Engineer: The target is the lipid/polyisoprenoid-binding YceI-like domain-containing protein from Flavobacteriaceae.

Target sequence: MLFGKKLLLWISLGMLFLPSKTENKITILDKEAEINIHLASKDITGSIGGLTTKVFFDPDKLYNSYVHADLKTESVRTGSKIRDIKLMSKKFLYKKKFPTISFRSTKIMEMDHGYIVDGKLTIRDVTKKVSLDIMYSEGIIAGFASINLMDFGIEMADLRRENKLDVYIKVPVNRHAKEADATDLDN

Starting minibinder: MIEELMEEIIEEAFEELYEEIAERRENGEEFDKDDLDELLEEFFENSYEKFLEKLKKSGGFSEGVDEDDLYEEFEEAFDDHLDRFEREFRR

Backbone model:
Amino acid sequence: MLFGKKLLLWISLGMLFLPSKTENKITILDKEAEINIHLASKDITGSIGGLTTKVFFDPDKLYNSYVHADLKTESVRTGSKIRDIKLMSKKFLYKKKFPTISFRSTKIMEMDHGYIVDGKLTIRDVTKKVSLDIMYSEGIIAGFASINLMDFGIEMADLRRENKLDVYIKVPVNRHAKEADATDLDN
Amino acid sequence: MIEELMEEIIEEAFEELYEEIAERRENGEEFDKDDLDELLEEFFENSYEKFLEKLKKSGGFSEGVDEDDLYEEFEEAFDDHLDRFEREFRR
């Protein structure tokens, strides 16, 4: 029967070309994440906590991979209690209305020395495109991003260039790899 | 001089803060952490403005003092008193 022969071909071909299972190859250790910020214009350093992630990373299928990250607005610390209180107000982060700072990836690209993670960063009621420079070494993800706070309606200083905020990410991860794959990846 | 004026203004601000809290409690108002933070921000800004006005009248501001450095110093001094305030009145 012609239909049965074509069906067997599709099943056989489908089993032969079953994509390598799309499997998450990484586990993010959210509780051990360090996210540090630096506003160079005023020499302010700080941290953000309360990281919660949903990550699906397959280095063989980046088009299926994604990073979702949430941070608690209330967790921002800059080394000054009164500054942190002011940062929670309507003029700045507006914690009462916007208790979460969020990132949602749109594209992950492999580069010579790591990855570029394009995505959308939401602070307050504003969402902007941001790129994360990501490096992986020895069980640690190290990341960097630069944003301008004025793009989110936050003015720490008068001039736009003075509102540039550098973001440094350091997070431990567990990578899940087969023994053969691990040997190949050491290159 | 600048440090002494800064300390005087901040001590006055915290005395006024205690009085404001006491008044609200006497009026039967519940006073949560968000209410306290809002008051702290208000008292900080008002006391800093008061500090700058008094500094200008004393001529200290005309000696090429950097306003950003003054703000940072005032902020640090205010935080020191805030640490003391929090330890005494955490309830």

Analyst: All structures and binding outcomes here are computed predictions, not measurements.

Engineer: The first round gives the binder tryptophan in place of Asp37, on helix 2, and phenylalanine in place of Asp79, on helix 3. What happens?

Analyst: Computed binding goes down sharply, and the starting design remains the incumbent. Asp37 rests against target Ile85, while Asp79 hydrogen-bonds to target Ser80 and the backbone of Lys81 and Ile82. The variant has no reliably predicted pose. Phenylalanine cannot make those bonds, a plausible cause, though the bulky tryptophan may contribute.

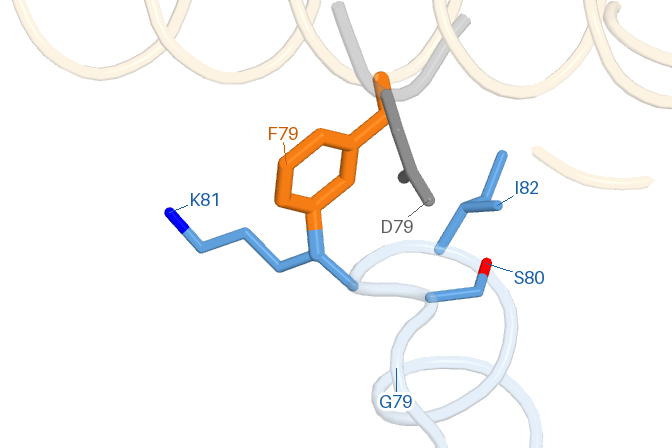
Phenylalanine (orange) in place of binder Asp79 (gray), with target Gly79, Ser80, Lys81 and Ile82 in blue. Dashes in these pictures mark polar contacts in a single prediction; the text counts only contacts that most of the models share.

Engineer: What about isoleucine in place of Leu82, on the binder's helix 3?

Analyst: Computed binding holds about level, so leucine stays. Leucine only grazes target Lys81, Ile82 and Ile85. Isoleucine sits more snugly against the first two, without an evident benefit.

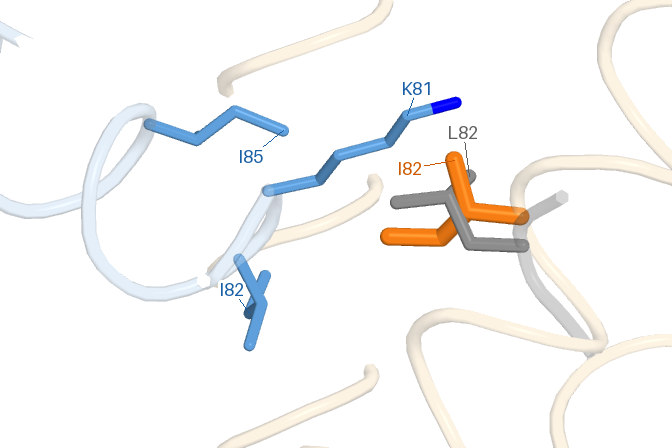
Isoleucine in place of binder Leu82, with target Lys81, Ile82 and Ile85.

Engineer: And isoleucine in place of Leu40, on the binder's helix 2, with valine in place of Leu82?

Analyst: The predicted effect is neutral, and neither is kept. Either side chain at position 40 touches target Ile85, and valine lies against target Lys81. These modest hydrophobic exchanges appear tolerated.

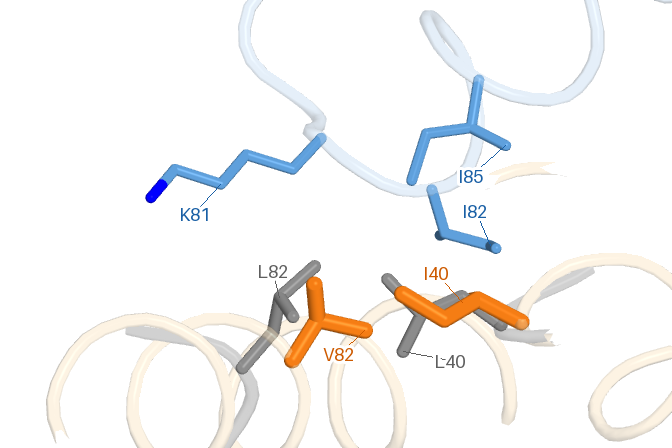
Isoleucine in place of binder Leu40 and valine in place of Leu82, with target Lys81, Ile82 and Ile85.

Engineer: Suppose the binder takes methionine in place of Phe44, on helix 2, and glutamate in place of Asp79.

Analyst: The predicted effect is strongly negative, so both are discarded. Phe44 lies against target Ile82 and Lys86, whereas the variant cannot be placed with confidence. Glutamate keeps the charge but may be too long for aspartate's hydrogen bonds. Losing the aromatic ring could matter as well.

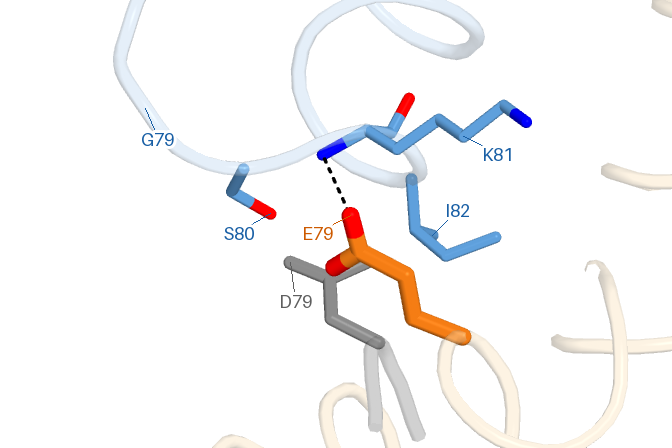
Glutamate in place of binder Asp79, with target Gly79, Ser80, Lys81 and Ile82.

Engineer: How about lysine in place of Glu72 and tyrosine in place of Phe78, both on the binder's helix 3?

Analyst: Computed binding goes up substantially, making this the incumbent. Glu72 has no lasting target contact, but lysine hydrogen-bonds to the backbone of target Lys42 and Asp43. Tyrosine keeps phenylalanine's contact with target Ile82, while binder Asp34 loses its salt bridge to target Lys95. Lysine's amine can donate to backbone carbonyls and may add an anchor, but neither substitution is tested alone.

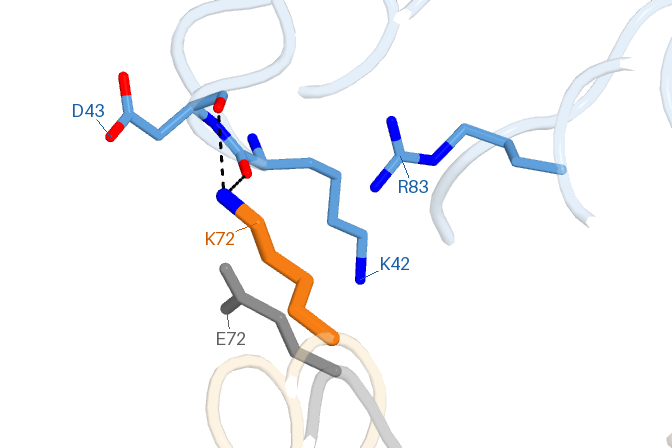
Lysine in place of binder Glu72, with target Lys42, Asp43 and Arg83.

Engineer: What does asparagine in place of Asp68 do on that same binder helix?

Analyst: The predicted effect is positive, and it joins the incumbent. A salt bridge with target Lys42 gives way to simple packing against that residue. Those contacts alone don't explain the gain.

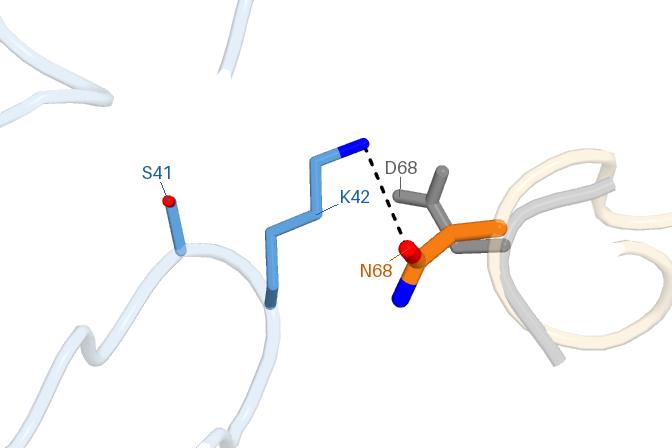
Asparagine in place of binder Asp68, with target Ser41 and Lys42.

Engineer: And leucine in place of Glu45, on the binder's helix 2?

Analyst: Computed binding goes down steeply, so glutamate stays. It forms a salt bridge with target Lys86, whereas leucine finds no consistent partner. Binder Asn68 and Lys72 also lose contacts with target Lys42, as does binder Leu82 with target Lys81. The charge pair may help seat the whole binder.

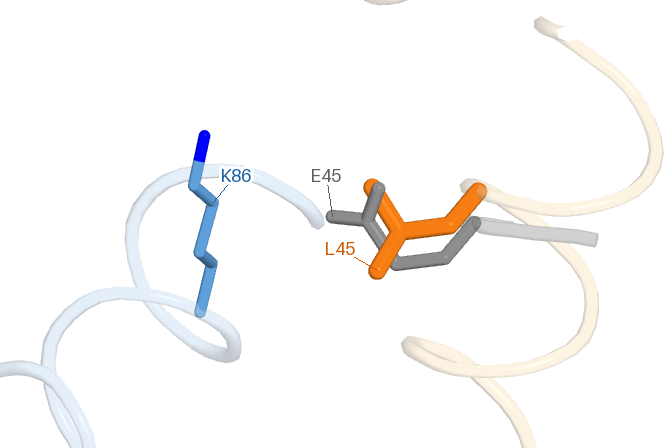
Leucine in place of binder Glu45, with target Lys86.

Engineer: The next round gives the binder tyrosine in place of Leu40 and lysine in place of Leu82.

Analyst: The predicted effect is very negative, and both leucines remain. In the incumbent, Leu40 brushes target Ile82 and Ile85, and Leu82 leans on target Lys81. No dependable pose emerges for the variant. Tyrosine may crowd the site, or the new lysine may repel target Lys81.

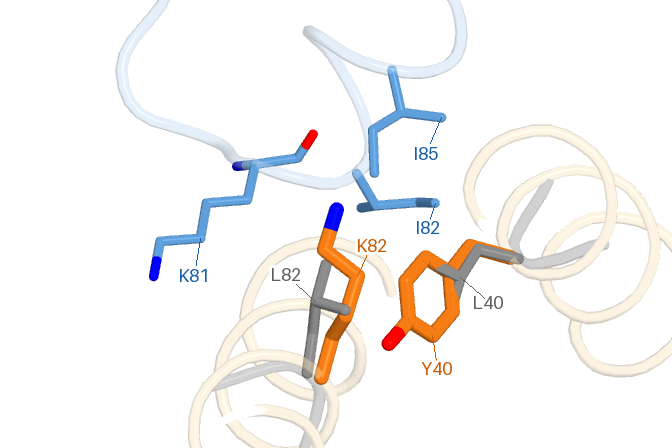
Lysine in place of binder Leu82 and tyrosine in place of Leu40, overlaid on the incumbent's pose with target Lys81, Ile82 and Ile85.

Engineer: What if the binder has aspartate in place of Asn68 and histidine in place of Glu75, also on helix 3?

Analyst: Computed binding goes far down, leaving the incumbent unchanged. Asn68 touches target Lys42, and Glu75 lies against target Ile82 and Arg83, forming a salt bridge with the arginine. The variant's placement is uncertain. Aspartate reverses an earlier gain, and the mostly neutral histidine probably sacrifices the bridge.

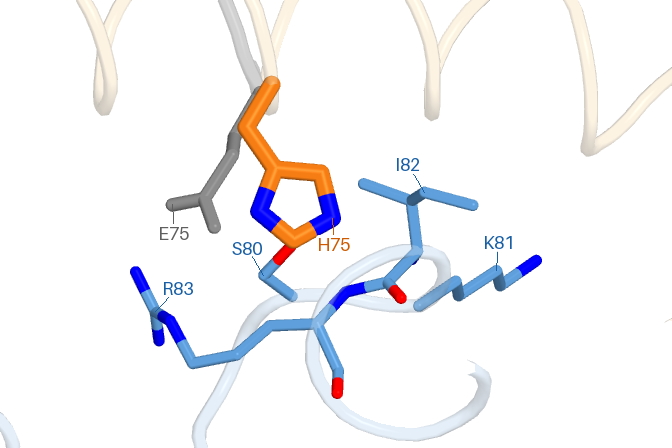
Histidine in place of binder Glu75, overlaid on the incumbent's pose with target Ser80, Lys81, Ile82 and Arg83.

Engineer: How does the binder fare with valine in place of Glu41, on helix 2, and leucine in place of Asp79?

Analyst: The predicted effect is negative, and the pair is dropped. Valine touches target Ile85 and Lys86 but lacks glutamate's hydrogen bond to target Ser89. Leucine meets target Lys81 and Ile82 without aspartate's hydrogen bonds.

The pose also shifts. Binder Asp32 gains a salt bridge to target Lys96, and binder Tyr71 and Glu75 bond to target Ser80. However, Tyr71 lets go of its bond to target Lys86, and binder Asn68 and Lys72 lose contacts with target Lys42. The new interactions apparently fail to replace the old.

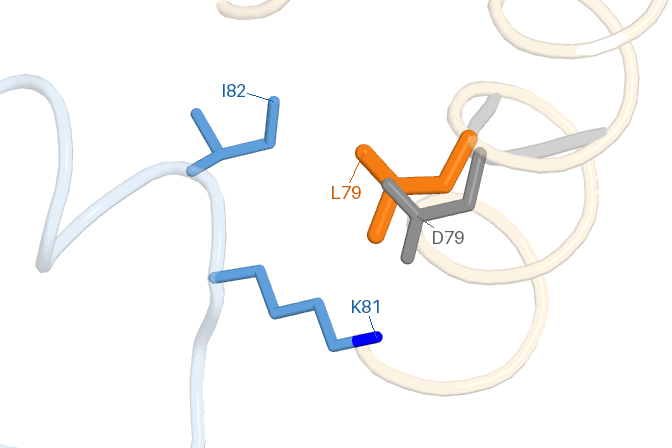
Leucine in place of binder Asp79, with target Lys81 and Ile82 and the earlier binder overlaid on the new pose.

Engineer: What about lysine in place of Tyr71 and tyrosine in place of Leu82, on the binder's helix 3?

Analyst: Computed binding goes down by a wide margin, so neither carries forward. Tyr71 hydrogen-bonds to target Lys86, while lysine puts a like charge beside it. Tyrosine at 82 keeps leucine's contact with target Lys81. Repulsion is a likely factor, though the pairing leaves that open.

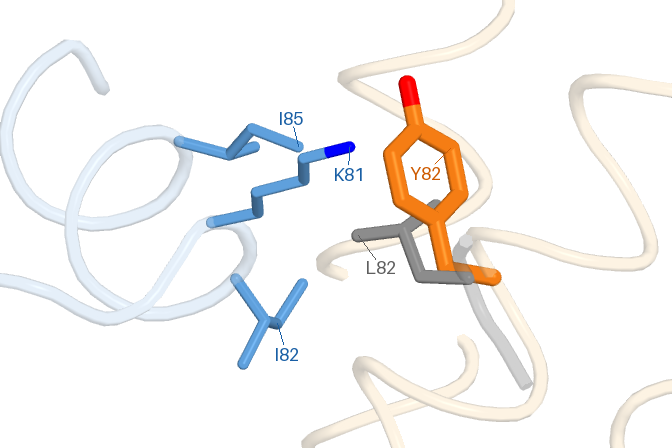
Tyrosine in place of binder Leu82, with target Lys81, Ile82 and Ile85.

Engineer: And aspartate in place of Glu38, on the binder's helix 2?

Analyst: Computed binding is essentially unchanged, and the incumbent stands. Neither acid holds a persistent contact with the target, so length probably matters little there.

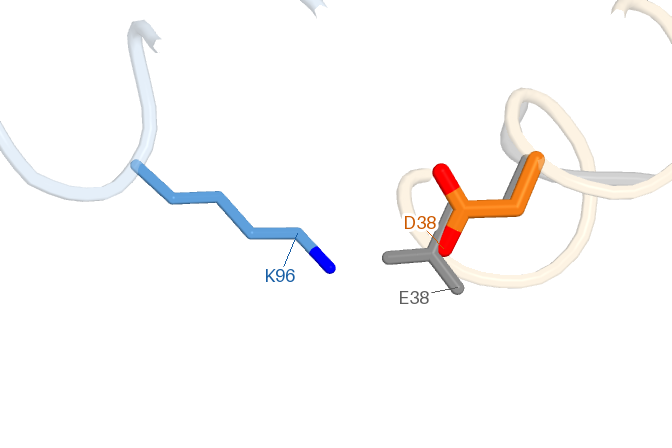
Aspartate in place of binder Glu38, with target Lys96.

Engineer: Suppose the binder gets glutamate in place of Asp37 and leucine in place of Phe44.

Analyst: That has a large negative predicted effect, and both are set aside. The original residues meet target Ile85 and Ile82, respectively, but the variant has no trustworthy pose. Leucine may cover target Ile82 less well than a ring does, although the longer acid could also be responsible.

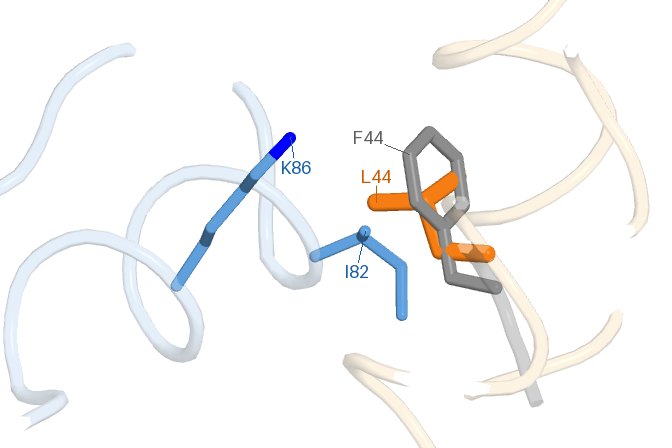
Leucine in place of binder Phe44, with target Ile82 and Lys86.

Engineer: What comes of aspartate in place of binder Glu75?

Analyst: Computed binding goes down heavily, so glutamate is retained. With this side chain one carbon shorter, the binder can no longer be placed reliably. The charge is the same, which suggests that glutamate's reach is needed to lie along target Ile82 and pair with target Arg83.

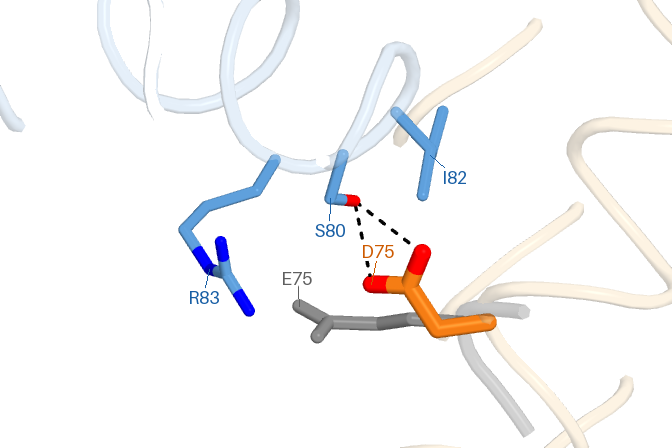
Aspartate in place of binder Glu75, with target Ser80, Ile82 and Arg83.

Engineer: And leucine in place of binder Glu41, together with isoleucine in place of Leu82?

Analyst: Computed binding goes up, and this becomes the incumbent. Leucine gives up the hydrogen bond to target Ser89 but stays against target Lys86, whose hydrocarbon stem may suit it. Isoleucine keeps the contact with target Lys81 and adds target Ile82. It is neutral alone in the starting design, which hints at a role for Leu41, but the background differs, so credit stays with the pair.

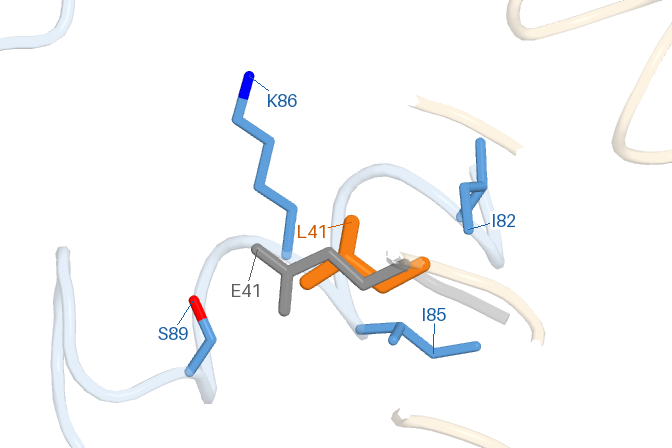
Leucine in place of binder Glu41, with target Ile82, Ile85, Lys86 and Ser89.

Engineer: Which design is best overall?

Analyst: This incumbent, which carries Leu41, Asn68, Lys72, Tyr78 and Ile82. Its computed binding is far above the starting design's, and its interface is confidently predicted. In that model, binder Asn68 also hydrogen-bonds to the backbone of target Lys42, and binder Asp34 again pairs with target Lys95.

Final sequence: MIEELMEEIIEEAFEELYEEIAERRENGEEFDKDDLDELLLEFFENSYEKFLEKLKKSGGFSEGVDENDLYKEFEEAYDDHIDRFEREFRR

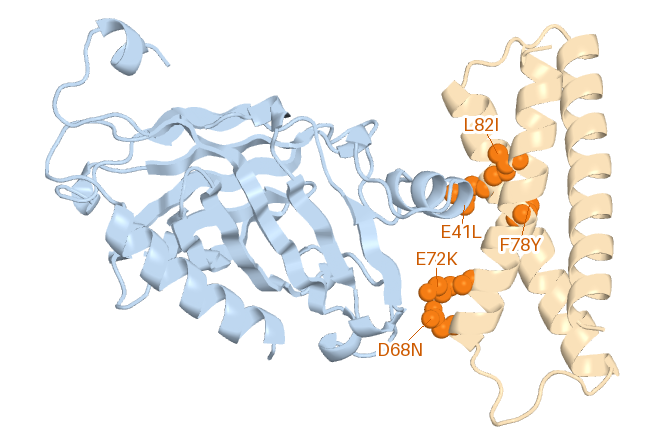
The final complex, with the target pale blue, the binder pale orange and side chains that differ from the start as orange spheres.

Engineer: So what does this target want from a binder?

Analyst: The predictions favor covering target Ile82 with nonpolar surface and meeting the surrounding positive charges with well-placed acids. Binder Phe44, Tyr78 and Ile82 supply the cover, while binder Asp37 and Leu41 lie against target Ile85 and Lys86.

Single substitutions give the clearest support for glutamate at binder positions 45 and 75, facing target Lys86 and Arg83, although the Glu45 bridge is not among the final model's contacts. Binder Asp83 and Glu86 pair with target Lys81. Aspartate also appears preferred at binder position 79, bonding to target Ser80 and the adjoining backbone, though every replacement there comes with a second substitution.

Elsewhere, the favored designs carry hydrogen-bond donors: Asn68 and Lys72 toward the backbone around target Lys42, and Tyr71 toward target Lys86. The predictions argue against shortening binder Glu75 or trading Glu45 for leucine. More tentatively, they discourage replacing binder Asp79, removing the ring at 44, or putting lysine at 71 or 82, next to the target's own lysines.